An exposed β-strand edge presents a binder with a particular chemical problem: its backbone amides and carbonyls need hydrogen-bond partners in the right register, while the side chains on either face need compatible neighbors. The target here was the protein-export chaperone SecB from Eubacteriales, and the site combined such a strand with a nearby stretch of loop and helix rich in proline, isoleucine and leucine. All structures and effects on binding described here came from calculation, with no experimental measurement.

The target sequence was: MNEIKTNLASGLKLKRLLFKDLDFTRVESEIDNVELQMKISKDAELLSDSDCKVTLKILIYTENKSITIGATMIGFFEIKDKVDSAFARHIMETNTIAIMFPYLRSQISLITTQPDMSPIIIPALNINKLTKSDDTDL

The starting design, a 74-residue minibinder, was: DDEIYIRQKQEKIGDYLVIDNKVYDEDGDELEKFIYRRDLKTGKVKLIYQEENGKVVFESTSKLDEQLIKLENQ

Computed backbone of the complex, before any changes:
């Protein structure tokens, strides 16, 4: 069926996707019973009426610094829709992250696929549902 | 600010790695919870438990998974 073609994803074109930073550090000693803190940050910036730059960052660490991982991803998108600018901006900011997030998950899994540790799996979040802060009126 | 925080606890129980995730917003409110298990012999990962806004939206019914969930949720 053509529902995806007529949806908001058809209003965006991914032009470039890159990892600007990718860092991994761990201790030499064995690591057991890991408790990780992860911070995922996102930012979207219009470059023109038709282009935007989306930055997705993650920091993963243990309190004792036995593992520290950082990644910064940048996506450049073309905006094809000429809908209401506020609505288009909101959807652009959420749909772009939904496109980028799987690549981030994959890269973190890849860099942590090592003989002496289990791969770190970022949960498959519905990132669009988790970031609606501006619509929380009464 | 558009920030999401995750606390992930990984614990080896027998032949499985249990991966317990709690997802928070900037204000510290818990948004979601996910429990996965990874079979250490095959590498296969399975979602066994999920909450959204404090409500259970998925729970595996296999006896093994029920035991793992009880251990993590206490």
């Amino acid at each position: 069926m053509n529902e995806i073609k007529t949806n908001l994803a058809s209003g965006l074109k991914l032009k470039r996707l890159l990892f600007k930073d990718l860092d991994f550090t761990r201790v030499e000693s064995e690591i057991d019973n890991v408790e990780l803190q992860m911070k995922i940050s996102k930012d979207a910036e219009l470059l023109s009426d038709s282009d935007c730059k989306v930055t997705l960052k993650i920091l993963i660490y243990t309190e004792n610094k036995s593992i520290t991982i950082g990644a910064t991803m940048i996506g450049f998108f073309e905006i094809k829709d000429k809908v209401d600018s506020a609505f288009a901006r909101h959807i652009m900011e959420t749909n772009t992250i939904a496109i980028m997030f799987p690549y981030l998950r994959s890269q973190i899994s890849l860099i942590t696929t090592q003989p002496d540790m289990s791969p770190i799996i970022i949960p498959a979040l519905n990132i669009n549902k988790l970031t609606k802060s501006d619509d929380t009126d009464l | 600010d558009d920030e999401i925080y995750i606390r992930q606890k990984q614990e080896k129980i027998g032949d499985y790695l249990v991966i317990d995730n709690k997802v928070y917003d900037e204000d510290g409110d818990e948004l979601e919870k996910f429990i996965y298990r990874r079979d250490l012999k095959t590498g296969k990962v399975k979602l066994i438990y999920q909450e959204e806004n404090g409500k259970v939206v998925f729970e595996s019914t296999s006896k093994l998974d029920e035991q793992l969930i009880k251990l993590e949720n206490q």

The binder's first strand paired with the target between V34 and K42, while its other strands covered the region from the target's P119 to L130. Each variant was made from, and compared with, the current lead, which at first was the starting design. All replacements refer to the binder.

I4D+V45I was predicted to impair binding severely. On the first strand, I4 had formed a backbone hydrogen bond with the target's I40 and rested against L130 and T131. Aspartate kept only the L130 contact, and the binder's D2 also lost its hold on the target's K42. On the fourth strand, I45 met the target's I121 just as valine had. The likelier culprit was the aspartate, a charge poorly suited to nonpolar surroundings and a weak strand former.

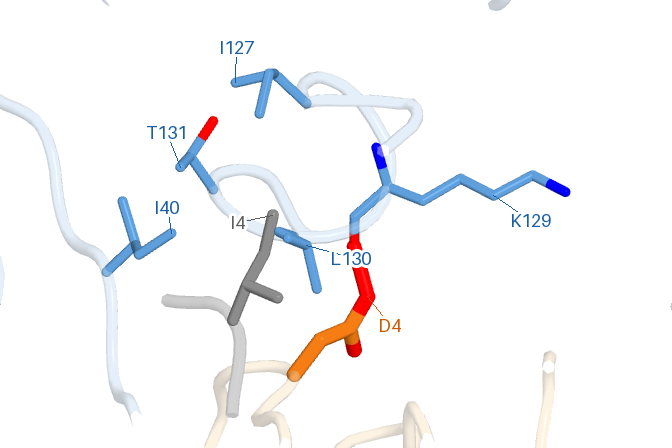
I4D is shown with target residues I40, L130 and T131, with the old side chain in gray, the new one in orange and the target's residues in blue. These views use one predicted model apiece and draw its polar contacts as dashes; only those that persist from model to model count as bonds in the text.

With Y5F+E11Q, predicted binding was essentially unchanged. Both positions lay on the first strand. Phenylalanine leaned on the target's K39 as tyrosine had, suggesting that the hydroxyl mattered little, and residue 11 only grazed the target's N33 in either form.

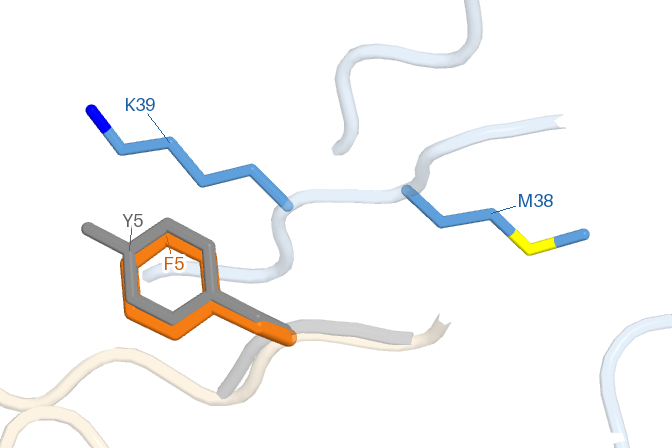
Y5F is shown beside the target's M38 and K39.

The predicted effect of I6R+R7E+F34Y was strongly negative, and no reliable bound arrangement emerged. In the current lead, I6 paired with the backbone of the target's M38 and nestled against M38 and P123. The binder's R7 made little contact, while its F34, on the third strand, covered the target's P123 and L125. Adding a charge and a hydroxyl to this greasy patch was plausibly costly, though the replacements could not be judged separately.

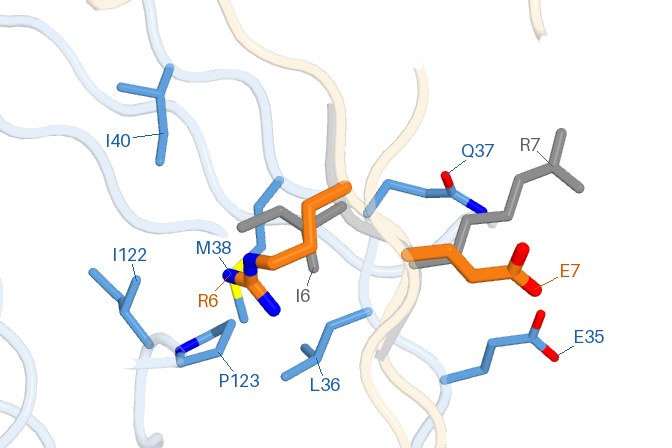
I6R and R7E are overlaid on the earlier design's pose, near target residues E35, Q37, M38 and P123.

Q8P+E11Q+E32Q also reduced predicted binding sharply, leaving the binder's placement uncertain. Q8 had linked the two parts of the site, pairing with the target's L36, touching M38 and hydrogen bonding to the backbone of I121. Proline has no amide hydrogen and disrupts strands, making it the natural suspect. E11Q had already appeared in a neutral variant, but E32Q, at a third-strand contact with the target's L130, could have contributed.

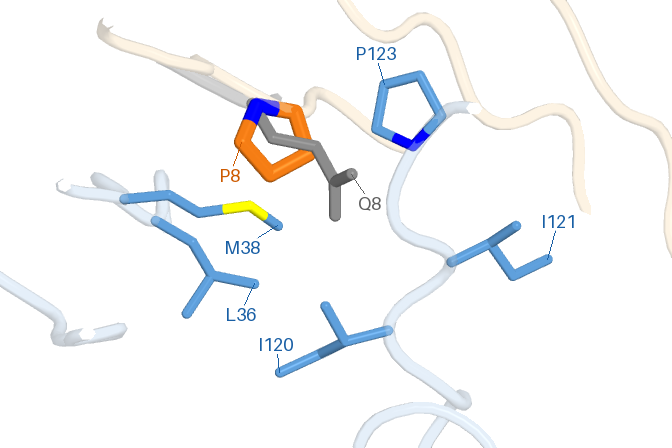
Q8P is shown among the target's L36, M38, I121 and P123.

Q10Y+E52Q was predicted to impair binding. Late in the first strand, tyrosine retained the backbone pairing with the target's V34 and added a hydrogen bond to the I121 backbone, but lost glutamine's packing against V34. Residue 52, on the fourth strand, stayed at the fringe of the target's K129. These contacts offered no clear explanation.

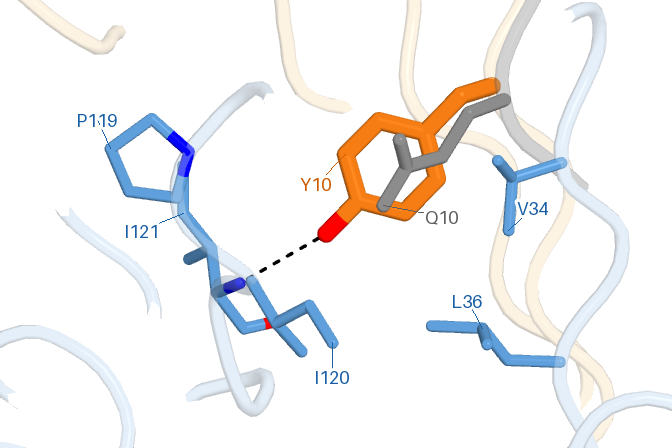
Q10Y is shown with target residues V34, L36 and I121.

For V23A+R38E, predicted binding was reduced. Shortening V23, on the second strand, nearly removed its contact with the target's L125. On the third strand, glutamate exchanged arginine's packing on the target's P119 for a hydrogen bond to S118. Both replacements gave up nonpolar contact, which the new bond apparently did not repay.

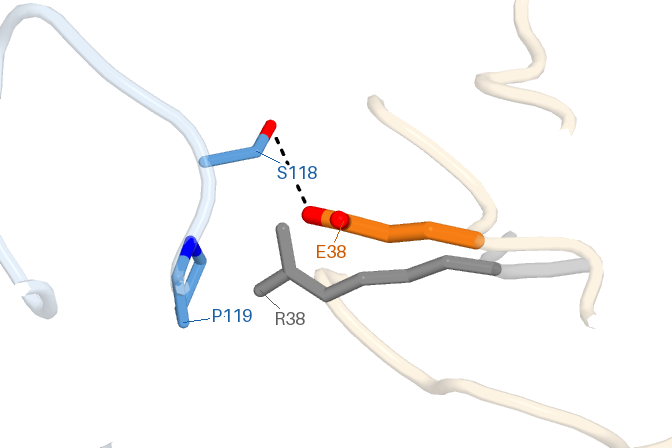
R38E is shown next to the target's S118 and P119.

The predicted effect of K9H+E32R was negative. The first-strand histidine hydrogen bonded to the target's E35, which lysine had hardly reached. Arginine kept the contact with the target's L130, added K129 and bonded to the N126 backbone. However, the binder's V23 slipped off the target's L125. That loss, or placing a positive charge beside K129, may have outweighed the gains.

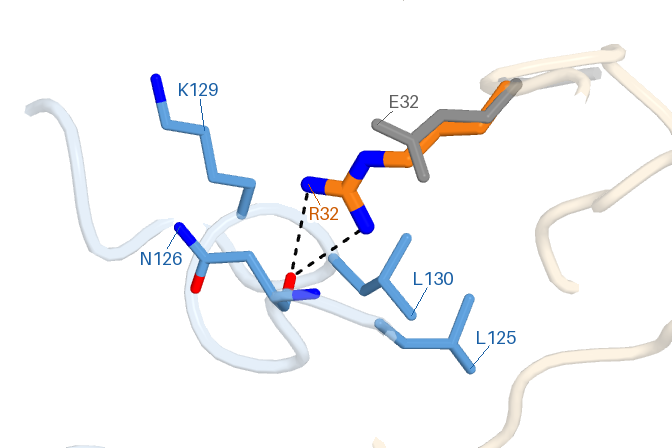
E32R is shown with the target's N126, K129 and L130.

D1S+R7N was predicted to improve binding, and this variant became the current lead. R7 had only brushed the target's L36 and Q37, whereas the shorter asparagine lay against E35 and Q37 and hydrogen bonded to both. A compact amide, able to donate and accept, seemed well matched to this polar face of the strand. The N-terminal serine scarcely touched the target's K42, so position 7 offered the more visible explanation, although it was not tested alone.

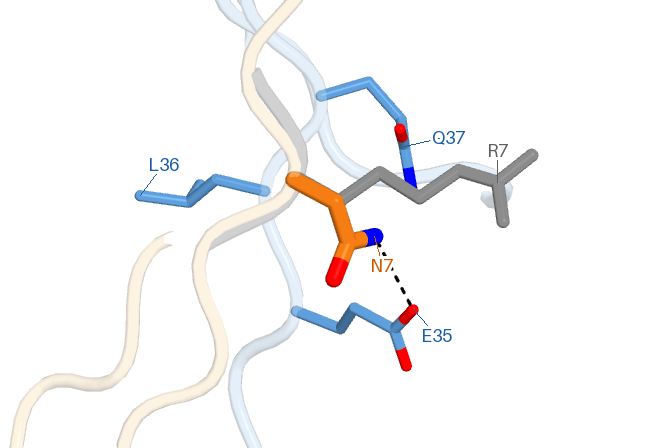
R7N is shown against the target's E35, L36 and Q37.

D2N+I4V+Q10R left predicted binding about the same. Arginine kept the pairing with the target's V34 and added a salt bridge to D32, packing on L36 and hydrogen bonds to the S118 and P119 backbone. Valine preserved the contacts of I4. Meanwhile, asparagine in the N-terminal loop gave up the salt bridge to the target's K42, and the binder's L31 and E52 lost contacts with the target's helix. Gains and losses may have cancelled, and the variant was not kept.

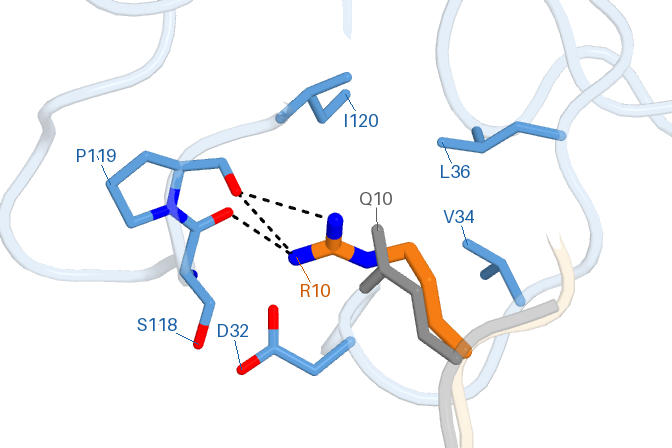
Q10R is shown with target residues D32, V34, L36, S118 and P119.

Predicted binding fell with D2Y+N7L+L31N. Tyrosine replaced the salt bridge to the target's K42 with simple packing. Leucine still touched the target's E35 but could not reproduce asparagine's hydrogen bonds to E35 and Q37. On the third strand, N31 put a polar group against the target's L130. Each replacement arguably worsened a chemical match, despite a new salt bridge from the binder's D25 to the target's K132.

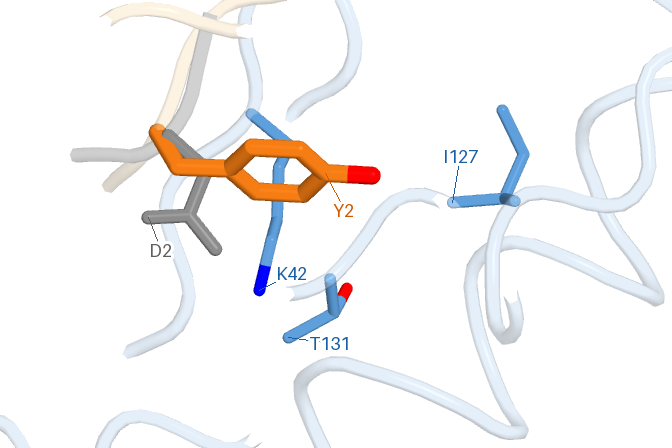
D2Y is shown near the target's K42, I127 and T131.

Q10G+L31F+Y36L had a large negative predicted effect, with no dependable model of the complex. Glycine removed the side chain that had rested on the target's V34 and probably loosened the pairing strand. On the third strand, leucine replaced a tyrosine that had covered the target's P123 and bonded to the A124 backbone, while phenylalanine enlarged the residue facing L130. Without a bound structure, the damage could not be apportioned.

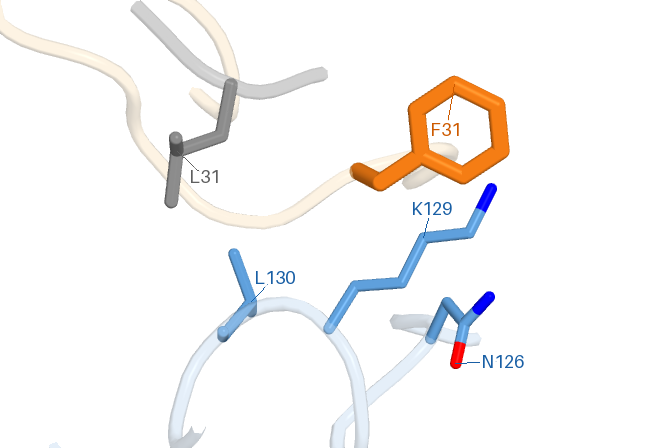
L31F is overlaid on the earlier design's pose, beside the target's N126, K129 and L130.

With Q10R+N21S+L31F, predicted binding was improved, and all three replacements entered the current lead. Arginine again bridged to the target's D32 and bonded to the S118 and P119 backbone, this time lying along both L36 and I120. On the second strand, the smaller serine maintained contact with the target's P123. F31 settled on the target's K129 in place of L130, and the binder's I4 gained contacts with L125 and K129. Since Q10R and L31F had each appeared in variants that brought no gain, the credit belonged to the combination.

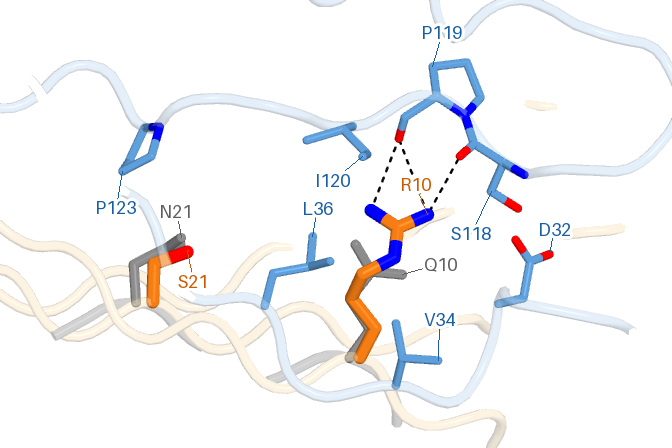
Q10R and N21S are shown with target residues D32, L36, S118, P119, I120 and P123.

I4V+Y5F made no appreciable difference to predicted binding. Valine lost the target's K129 but kept the I40 pairing and the packing on L125 and L130, while phenylalanine again rested on K39. Position 4 thus appeared to tolerate a smaller side chain that remained branched and nonpolar.

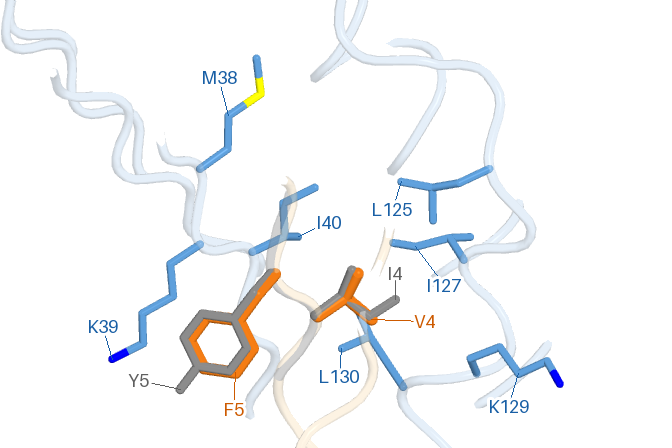
I4V and Y5F are shown with the target's K39, I40, L125, K129 and L130.

The predicted effect of D2N+E52D was likewise neutral. Asparagine retained the backbone bond to the target's K42 and substituted a hydrogen bond for the salt bridge, so the charge seemed dispensable. Residue 52 had no persistent target contact before or after.

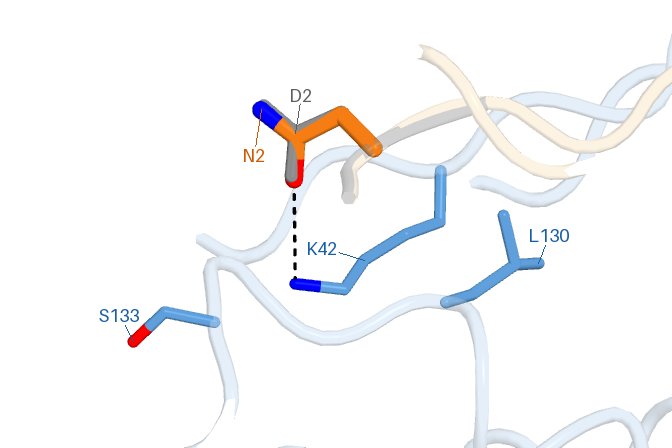
D2N is shown near the target's K42, L130 and S133.

S1I+I6L+F34I was predicted to impair binding. Residue 1 remained peripheral, and leucine kept the contacts of I6 while adding the target's I40. Isoleucine at 34 still reached the target's P123 and L125 but lost A124, and the binder's I4 and E32 lost the target's K129 and N126, respectively. Hydrophobicity alone seemed insufficient: the broad ring at 34 or the strand-favoring β-branch at 6 may have mattered.

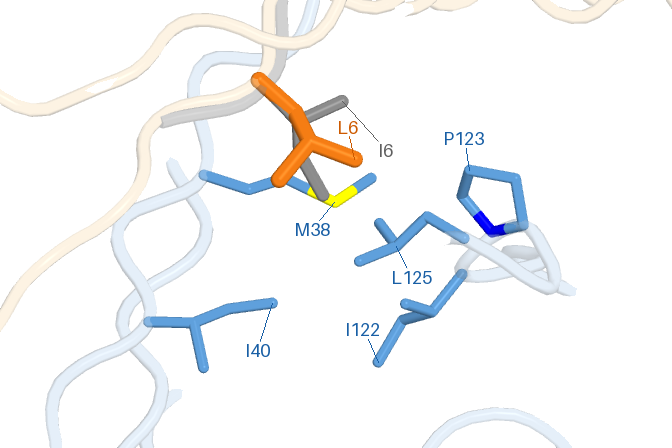
I6L is shown among the target's M38, I40, P123 and L125.

Predicted binding dropped steeply with S21L+L40I. Leucine still contacted the target's P123, but the binder's R10 lost its salt bridge to the target's D32, its pairing with V34 and its packing on L36. Loop residue 40 went from a faint contact with the target's S118 to none that lasted. One possible reading was that extra bulk at 21 shifted the binder and pried the end of its first strand away.

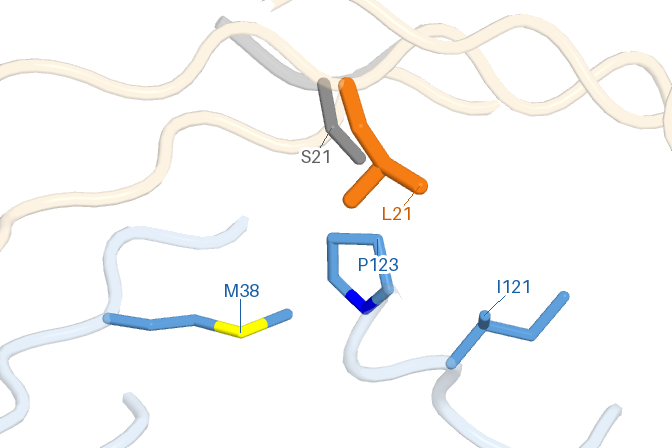
S21L is shown with the target's M38, I121 and P123.

K12R+R38Y left predicted binding effectively unchanged. At the far end of the first strand, arginine lost the lysine's salt bridge to the target's E30 and its contact with D32. Tyrosine covered the target's S118 and P119 as arginine had, suggesting that position 38 supplied packing surface more than charge. The variant was not carried forward.

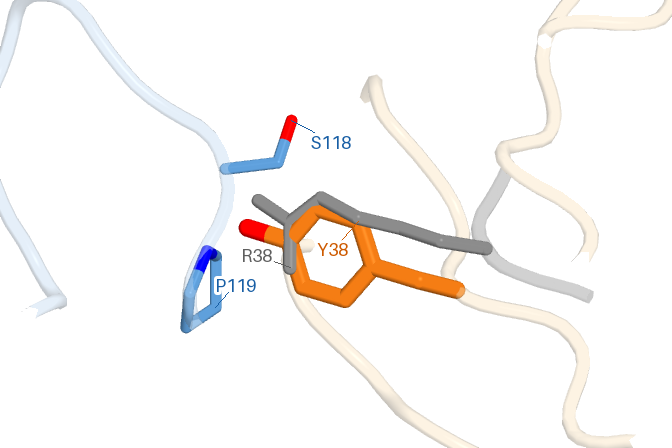
R38Y is shown beside the target's S118 and P119.

The best design overall carried D1S+R7N+Q10R+N21S+L31F. It was predicted to bind better than the starting design, and its interface was modelled with confidence.

Its sequence was: SDEIYINQKREKIGDYLVIDSKVYDEDGDEFEKFIYRRDLKTGKVKLIYQEENGKVVFESTSKLDEQLIKLENQ

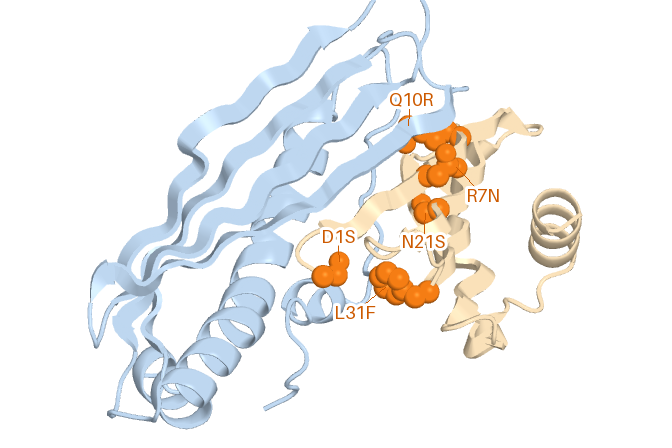
The whole final complex is shown with the target in pale blue, the binder in pale orange and the side chains that differ from the start as orange spheres.

Taken together, the predictions favored an unbroken first strand, with binder positions 2, 4, 6, 8 and 10 pairing with the target's K42, I40, M38, L36 and V34. Along it, they favored β-branched nonpolar residues at 4 and 6, a small amide at 7 facing the target's E35, and glutamine at 8 and arginine at 10 reaching across to the target's loop backbone. Around the target's P123 and L125, the preferred binder residues were valine at 23, aromatic rings at 34 and 36, and a small side chain at 21, with phenylalanine at 31 against the target's K129. Binder positions 2, 5 and 38 allowed some latitude, such as asparagine, phenylalanine and tyrosine, respectively. With the caveat that every variant combined several replacements, the predictions argued against charges at 4 or 6, proline or glycine in the pairing strand, bulk at 21, and trading nonpolar packing for an extra hydrogen bond.